# Designing a nanobody against a plant pleckstrin homology domain

An isoleucine stood out at this site, a greasy side chain next to a tyrosine on a surface otherwise rich in arginine. It belonged to the target, pleckstrin homology domain-containing protein 1-like from green plants. The binder was a nanobody (VHH).

Target sequence: MDAILRALGSGADPEDYAGLEFWSDPERVGWLTKQGEYIKTWRRRWFVLKQGKLLWFKESTVSRTSIPRGVIQVGHCLTVKGAEDTLNKPFSFEISTSDGCTMYFIADSDKEKEEWINSIGRCIVQHSRSVTDSEVVDYDSRP

Starting nanobody: EVQLVESGGGLVQAGGSLRLSCVASGIDISDDELAWYRQPPGNERDWVATIDGDETAYADSVKGRFTVSRDNAKNTLYLQMNSLEPEDTATYYCWDEDNAIWGQGTLVTVSS

Co-folded model of the target and the binder:
Amino acid sequence: MDAILRALGSGADPEDYAGLEFWSDPERVGWLTKQGEYIKTWRRRWFVLKQGKLLWFKESTVSRTSIPRGVIQVGHCLTVKGAEDTLNKPFSFEISTSDGCTMYFIADSDKEKEEWINSIGRCIVQHSRSVTDSEVVDYDSRP
Amino acid sequence: EVQLVESGGGLVQAGGSLRLSCVASGIDISDDELAWYRQPPGNERDWVATIDGDETAYADSVKGRFTVSRDNAKNTLYLQMNSLEPEDTATYYCWDEDNAIWGQGTLVTVSS
């Protein structure tokens, strides 16, 4: 993965999610509190993970006409991990990108944080290299 | 109909100044996080400046030269651009983060 690939963020061009039916059958949805990329205020956003994209919206009622506030191409991300030590905030986690940015999030609970980390982690592995189903690295515990 | 309309672009010599305006219609932008982006010819769109309430942030390449501001009575976002350089040549777009709306863009050309 080359560091010149953009992971995107706020202000995403509609082209960055063209053809994605983010309103239908998402892999994970839920509220997270995200730090602004430029002005570091914390805002609550509705997140949708689907087909290697993590999109966020002002409201949870997401339809085909909804316009995302931003989009992350998860295949251009390097890591997802807890950030409680870094931020000194419970339930926090971070996503780092190949273009050198780190984005910070706060979940509503430790369980939600872990589930988001696991979902995003699987997505990073699945979309950052061409893997088959038999080669997918599973971040969840399995019996 | 909701839209953002930029204006104030033009051709200036290096060292000159321009003030860009972005007028909103159909929505009230008074409490919104607003931003300016620019797209140099043949290049990707780059972030320039953001304003949210009383806080502002700037890209390193424009700090000290550009000032973002708003006039809530006129529902308008501004970008004052001073000490312009040829590298500032681009189409400038305004962005409303809260409503996820782009303007159409206004062209700024800075000649040497």

Nobody measured binding here: every structure and outcome came from computational prediction. Residues are numbered sequentially along each chain, not by an antibody scheme. All mutations were in the binder, and each variant was compared with the baseline, the best design up to that point.

The isoleucine, target I39, shared a loop with Y38 and T41. Target R43, R45 and R69 lay on strands, while R6, S10 to D13, K58 and I67 lay in loops.

## CDR2, CDR3 and the target's isoleucine loop

Under E55->L in CDR2 and A100->G in CDR3, predicted binding to the target was greatly improved. The starting design had no reliable docking arrangement. Now L55 rested against target I39, and G100 grazed target I67 and R69. Leucine is a more natural partner for isoleucine than glutamate is, and glycine may have given CDR3 room, but their shares could not be separated. This variant became the baseline.

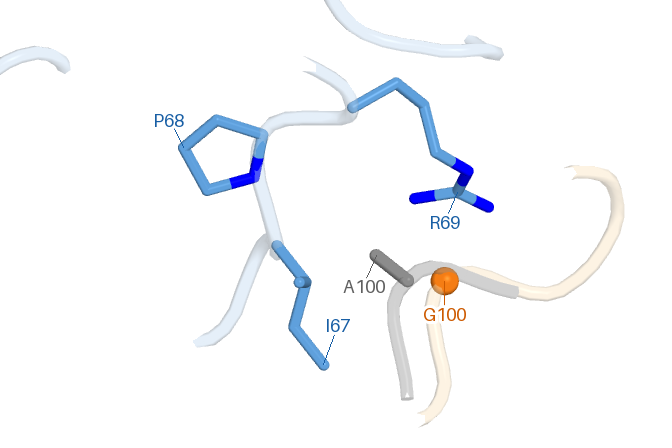
A100->G near target I67, P68 and R69, with the old side chain in gray, the new one in orange and target residues in blue. Throughout, dashed lines are the polar contacts of just the one model drawn; a bond that most other predictions lack is treated as absent in the text.

For E97->H in CDR3, the predicted binding outlook was strongly negative. E97 had formed a salt bridge with target R45 and a backbone hydrogen bond to target R69. With histidine, the model could no longer place the binder with confidence. A mostly neutral ring probably could not replace a carboxylate among these arginines, and E97 stayed.

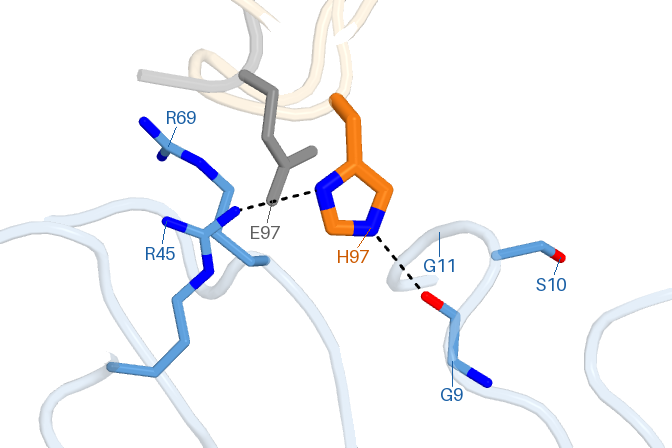
E97->H with target S10, G11, R45 and R69.

D52->L in CDR2 was predicted to be favorable for binding. Aspartate had touched target I39 and formed a salt bridge with target R43; leucine kept only the contact with I39. Elsewhere, binder Y37 settled against target G11 and binder W102 against target A12. A nonpolar neighbor for I39 seemed to be worth more than this particular ion pair. L52 joined the baseline.

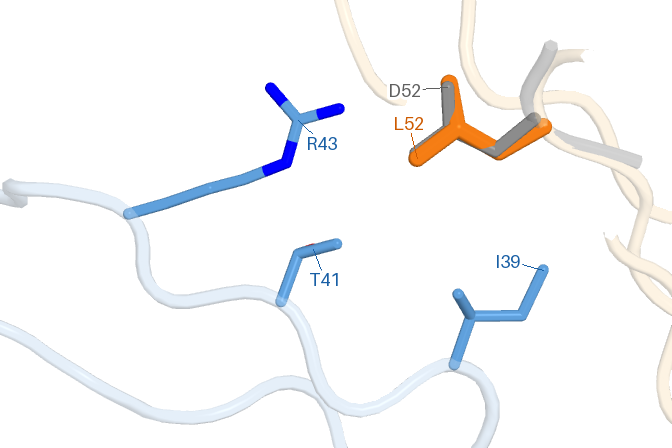
D52->L beside target I39, T41 and R43.

For the A57->P variant, the modelled interface bound far worse. A57, in CDR2, had lain against target Y38, and proline left no dependable pose. Proline restricts the backbone and removes its amide hydrogen, either of which could have disturbed this stretch of the binder. Alanine was kept.

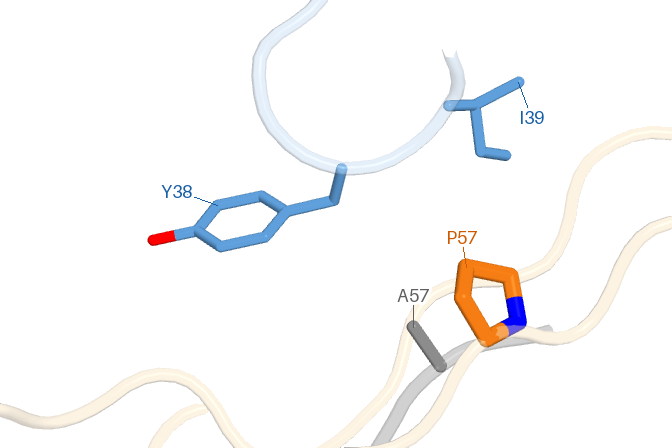
A57->P next to target Y38 and I39.

With L34->M in CDR1 and N99->M in CDR3, the binder was predicted to hold the target less tightly. Neither leucine nor methionine at 34 made lasting contact with the target. N99 had only brushed target R69, whereas M99 made a backbone hydrogen bond to it. However, binder D98 lost its backbone hydrogen bond to target K58, and binder W102 came away from target A12. Those losses may have outweighed the gain, and the pair was set aside.

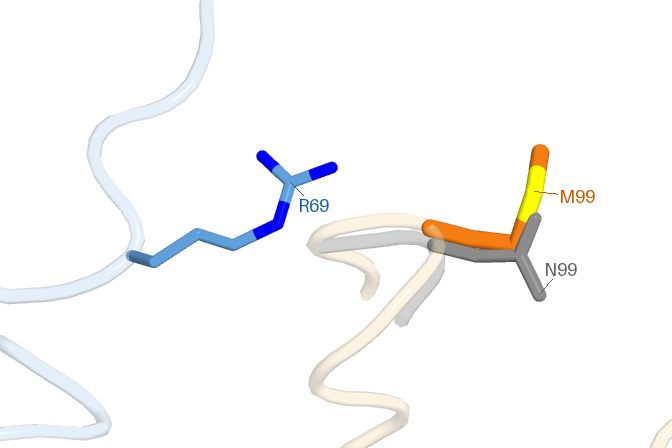
N99->M beside target R69.

The computed affinity conferred by L55->S, A57->G and G100->A trailed that of the baseline by a wide margin. L55 had leaned on target I39 and A57 on target Y38, while G100 had skimmed target I67 and R69. The variant had no convincing pose. It both stripped nonpolar surface from CDR2 and restored a methyl group in CDR3, so no single mutation could be blamed. None was kept.

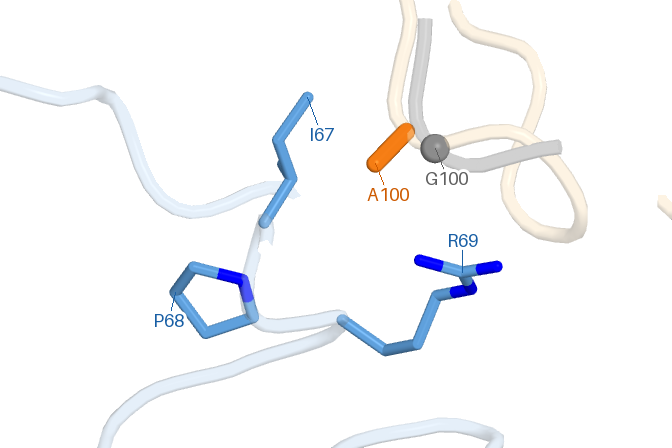
G100->A near target I67, P68 and R69.

Under A57->M, predicted binding was severely impaired. In place of alanine's contact with target Y38, methionine gave no trustworthy complex. Methionine can pack well on aromatic rings, but it needs space. Together with the proline result, this suggested a snug spot suited to a small residue with an ordinary backbone. A57 remained.

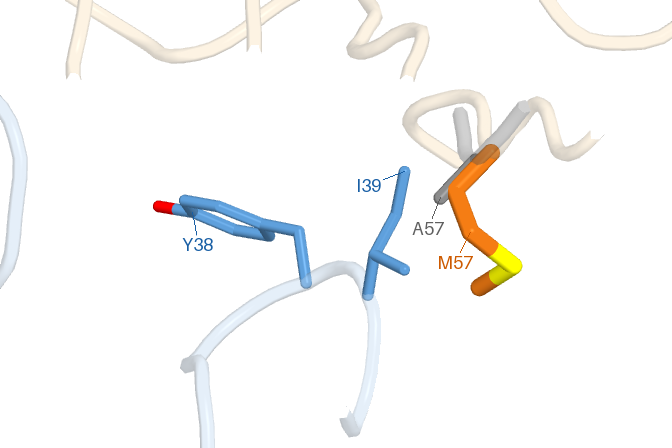
A57->M next to target Y38 and I39.

## CDR3, CDR1 and the target's basic residues

For D98->T with N99->H in CDR3, the predicted outlook was roughly neutral. D98 had formed a salt bridge with target R43 and backbone hydrogen bonds to target K58 and R69; threonine retained only the bond to R69. H99, like asparagine, made glancing contact with R69.

Elsewhere, binder Y37 moved its hydrogen bond from the backbone of target S10 to that of G11 and packed against S10, while binder R45 gained a backbone hydrogen bond to S10. The charge at 98 thus looked dispensable, although these new contacts may have compensated. The baseline did not change.

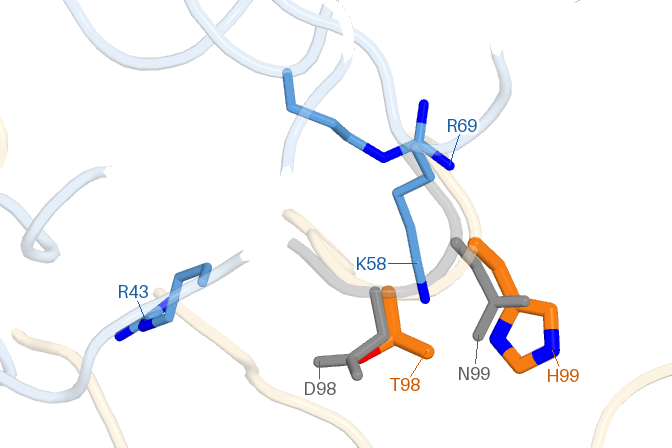
D98->T and N99->H with target R43, K58 and R69.

The combination of L55->Y and T56->D in CDR2 with D98->Y in CDR3 was predicted to be unfavorable for binding. Y55 still lay on target I39, and D56 touched it as lightly as threonine had. Y98 gave up the salt bridge to target R43, kept the backbone bonds to target K58 and R69, and added packing against K58. That salt bridge had already been lost once without net cost, so the contacts did not clearly explain the decline. The variant was dropped.

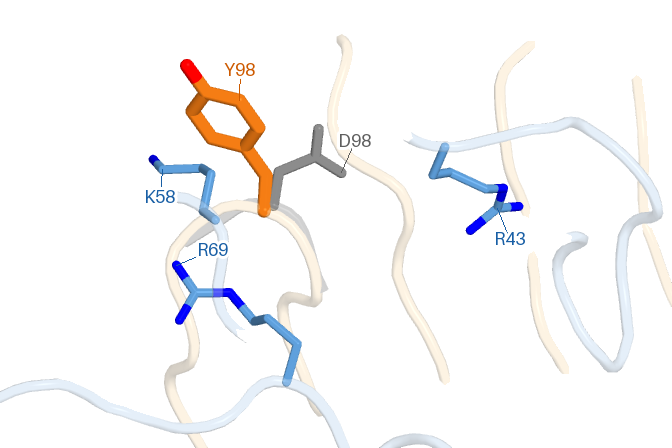
D98->Y among target R43, K58 and R69.

For the E33->Q variant, altered in CDR1, the interface was computed to bind much worse. The salt bridge from E33 to target R43 became a hydrogen bond. Binder W95 gained contact with target A12, but binder Y37 lost its hydrogen bond to the backbone of target S10, and binder E44 and R45 lost contacts with target R6. Glutamine has nearly the shape of glutamate, so the missing charge was the likely cause. E33 was retained.

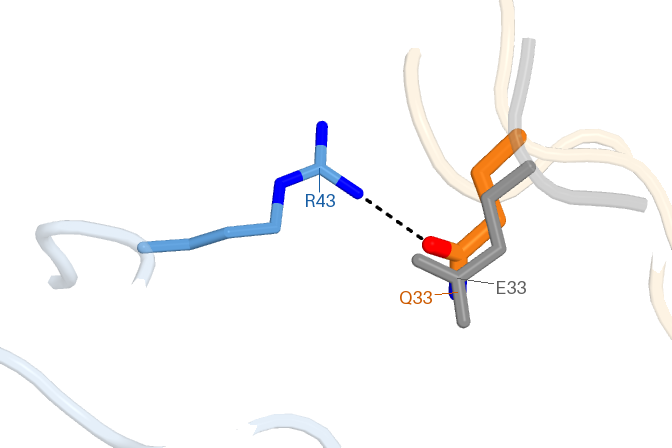
E33->Q facing target R43.

With L34->M, D98->H and N99->M, the binder appeared in the prediction to grip the target more tightly. Position 34 still had no steady contact, and M99 brushed target I67 as well as R69. H98 lacked aspartate's salt bridge to target R43, but hydrogen-bonded to target K58 and kept the backbone bond to target R69. Binder E97 traded its packing on R69 for a salt bridge with K58.

The same methionines without D98->H had fared worse than the same baseline, so histidine made the difference in this background, perhaps by helping CDR3 engage K58. All three mutations were carried forward.

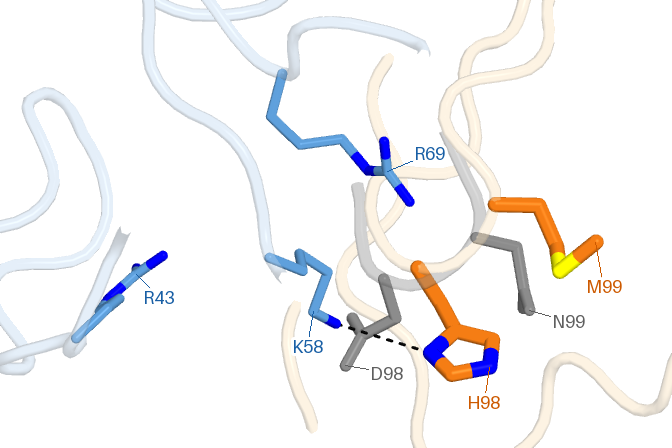
D98->H and N99->M with target R43, K58 and R69.

## Across the CDR loops

The predicted affinity conferred by G100->S fell far short of the baseline's. Glycine had sat at the fringe of target I67 and R69, and serine left the binder without a credible pose. Such light contacts hardly explained so large an effect. Every variant with alanine here had also lacked a firm pose, so the position may have needed glycine's small size or backbone freedom. G100 stayed.

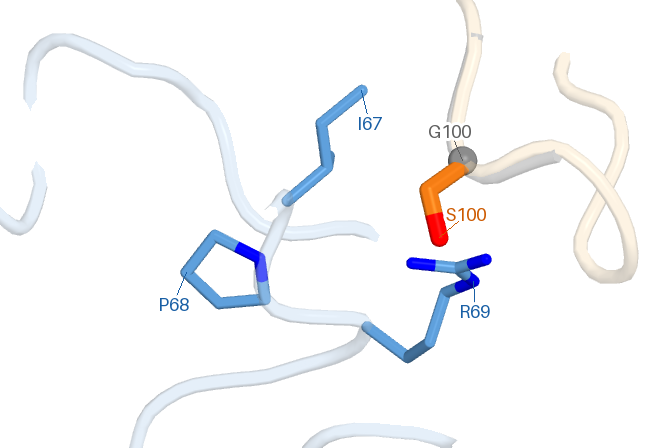
G100->S, laid onto the earlier design's pose, near target I67, P68 and R69.

Under L55->F, modelled binding was heavily impaired. Leucine had nestled against target I39, but with phenylalanine the binder's placement became uncertain. Being nonpolar was apparently not enough. Branched leucine may have fitted better than a flat ring, yet tyrosine had kept this contact in another background, so bulk alone was an incomplete explanation. L55 was kept.

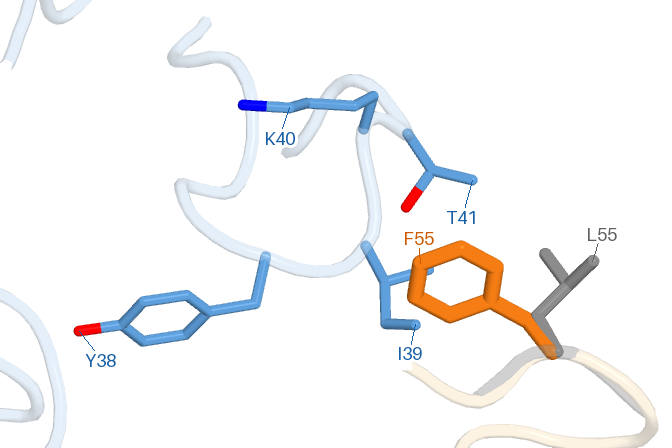
L55->F, laid onto the earlier design's pose, beside target Y38, I39, K40 and T41.

For E33->D with L52->R, the computed outlook was sharply negative. The salt bridge from E33 to target R43 and the packing of L52 on target I39 gave way to an unresolved pose. Aspartate kept the charge but shortened its reach, while arginine brought positive charge toward an already basic surface. Either could have been responsible, and neither was adopted.

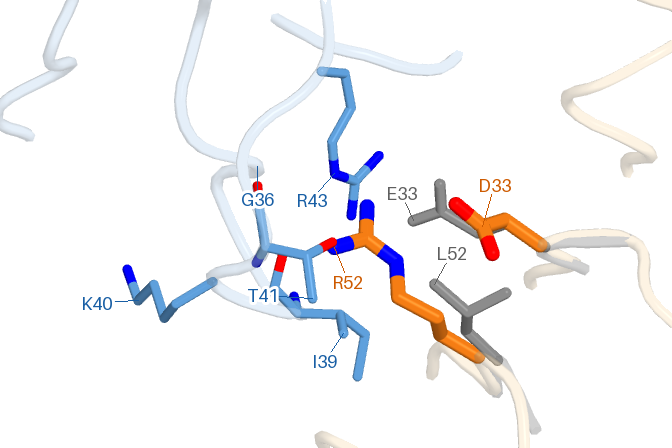
L52->R and E33->D, laid onto the earlier design's pose, with target I39, T41 and R43.

E33->Q together with W95->R in CDR3 was predicted to be highly unfavorable for binding. E33 had paired with target R43, and W95 had packed against target G11 and R69; afterward, no pose was well supported. An arginine facing R69 could plausibly be repelled, but E33->Q had been costly by itself, so the effect of W95->R remained unknown. The baseline stood.

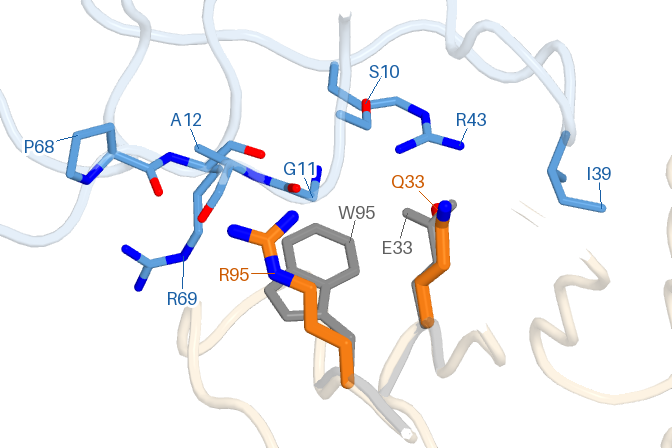
E33->Q and W95->R, laid onto the earlier design's pose, with target G11, R43 and R69.

For the variant with L52->I, E97->M and M99->R, the predicted interface bound far worse. L52 had rested on target I39, and M99 had grazed target I67 and R69. E97 had salt-bridged target R45 and K58, packed on K58 and made a backbone hydrogen bond to R69. The variant found no reliable placement. Removing an acid while adding a base probably suited this positive patch poorly, though the altered branching at 52 could also have mattered. It was discarded.

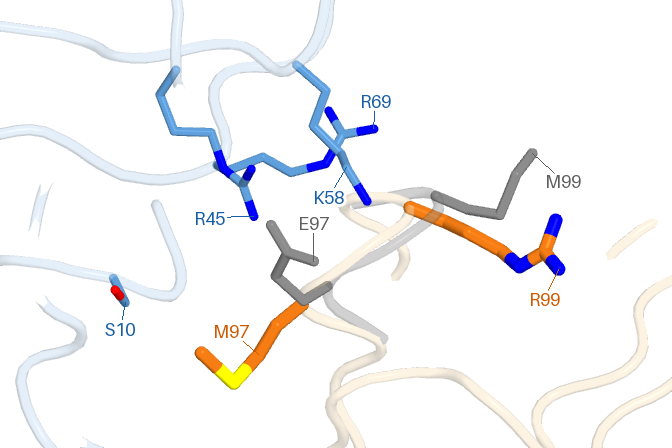
E97->M and M99->R, laid onto the earlier design's pose, with target R45, K58 and R69.

## What the target asked of a binder

The best design carried L34->M, D52->L, E55->L, D98->H, N99->M and A100->G. It had a confidently modelled interface and was predicted to bind far better than the start.

Best design: EVQLVESGGGLVQAGGSLRLSCVASGIDISDDEMAWYRQPPGNERDWVATILGDLTAYADSVKGRFTVSRDNAKNTLYLQMNSLEPEDTATYYCWDEHMGIWGQGTLVTVSS

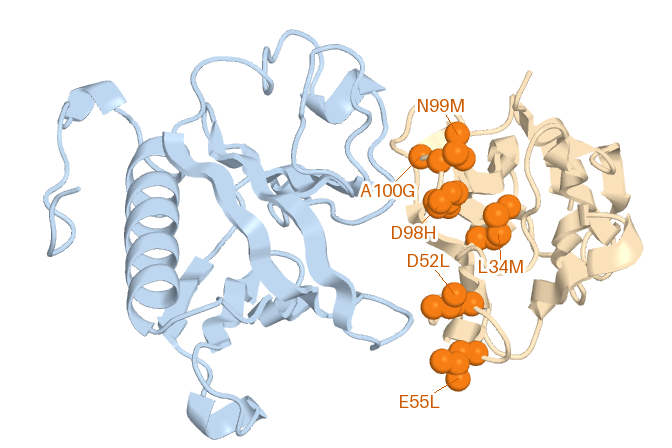
The whole final complex, with the target in pale blue, the binder in pale orange and side chains that differ from the start as orange spheres.

The predictions favored a closely fitted nonpolar surface over the target's isoleucine loop. Binder L52 and L55, alongside T50, covered target I39, while the small A57 and framework W47 met target Y38.

They also favored acids at particular places: binder E33 against target R43, and binder E97 against target R45 and K58. Negative charge did not win everywhere, since leucine was preferred to aspartate at 52, as was histidine at 98 in the company of M34 and M99. Position 100 did best as glycine.

Binder W95 packed on target G11 and R69, and the framework completed the interface. Binder Y37 and W102 engaged target S10 to A12, binder E44 and D46 paired with target R6, and binder R45 reached target R6 and D13. None of these was mutated alone, so their individual importance was untested.

The predictions argued against neutralizing E33 or E97, placing proline or methionine at 57, phenylalanine at 55, or serine at 100. Adding arginine near this basic surface also looked unwise, though it was only tried alongside other mutations.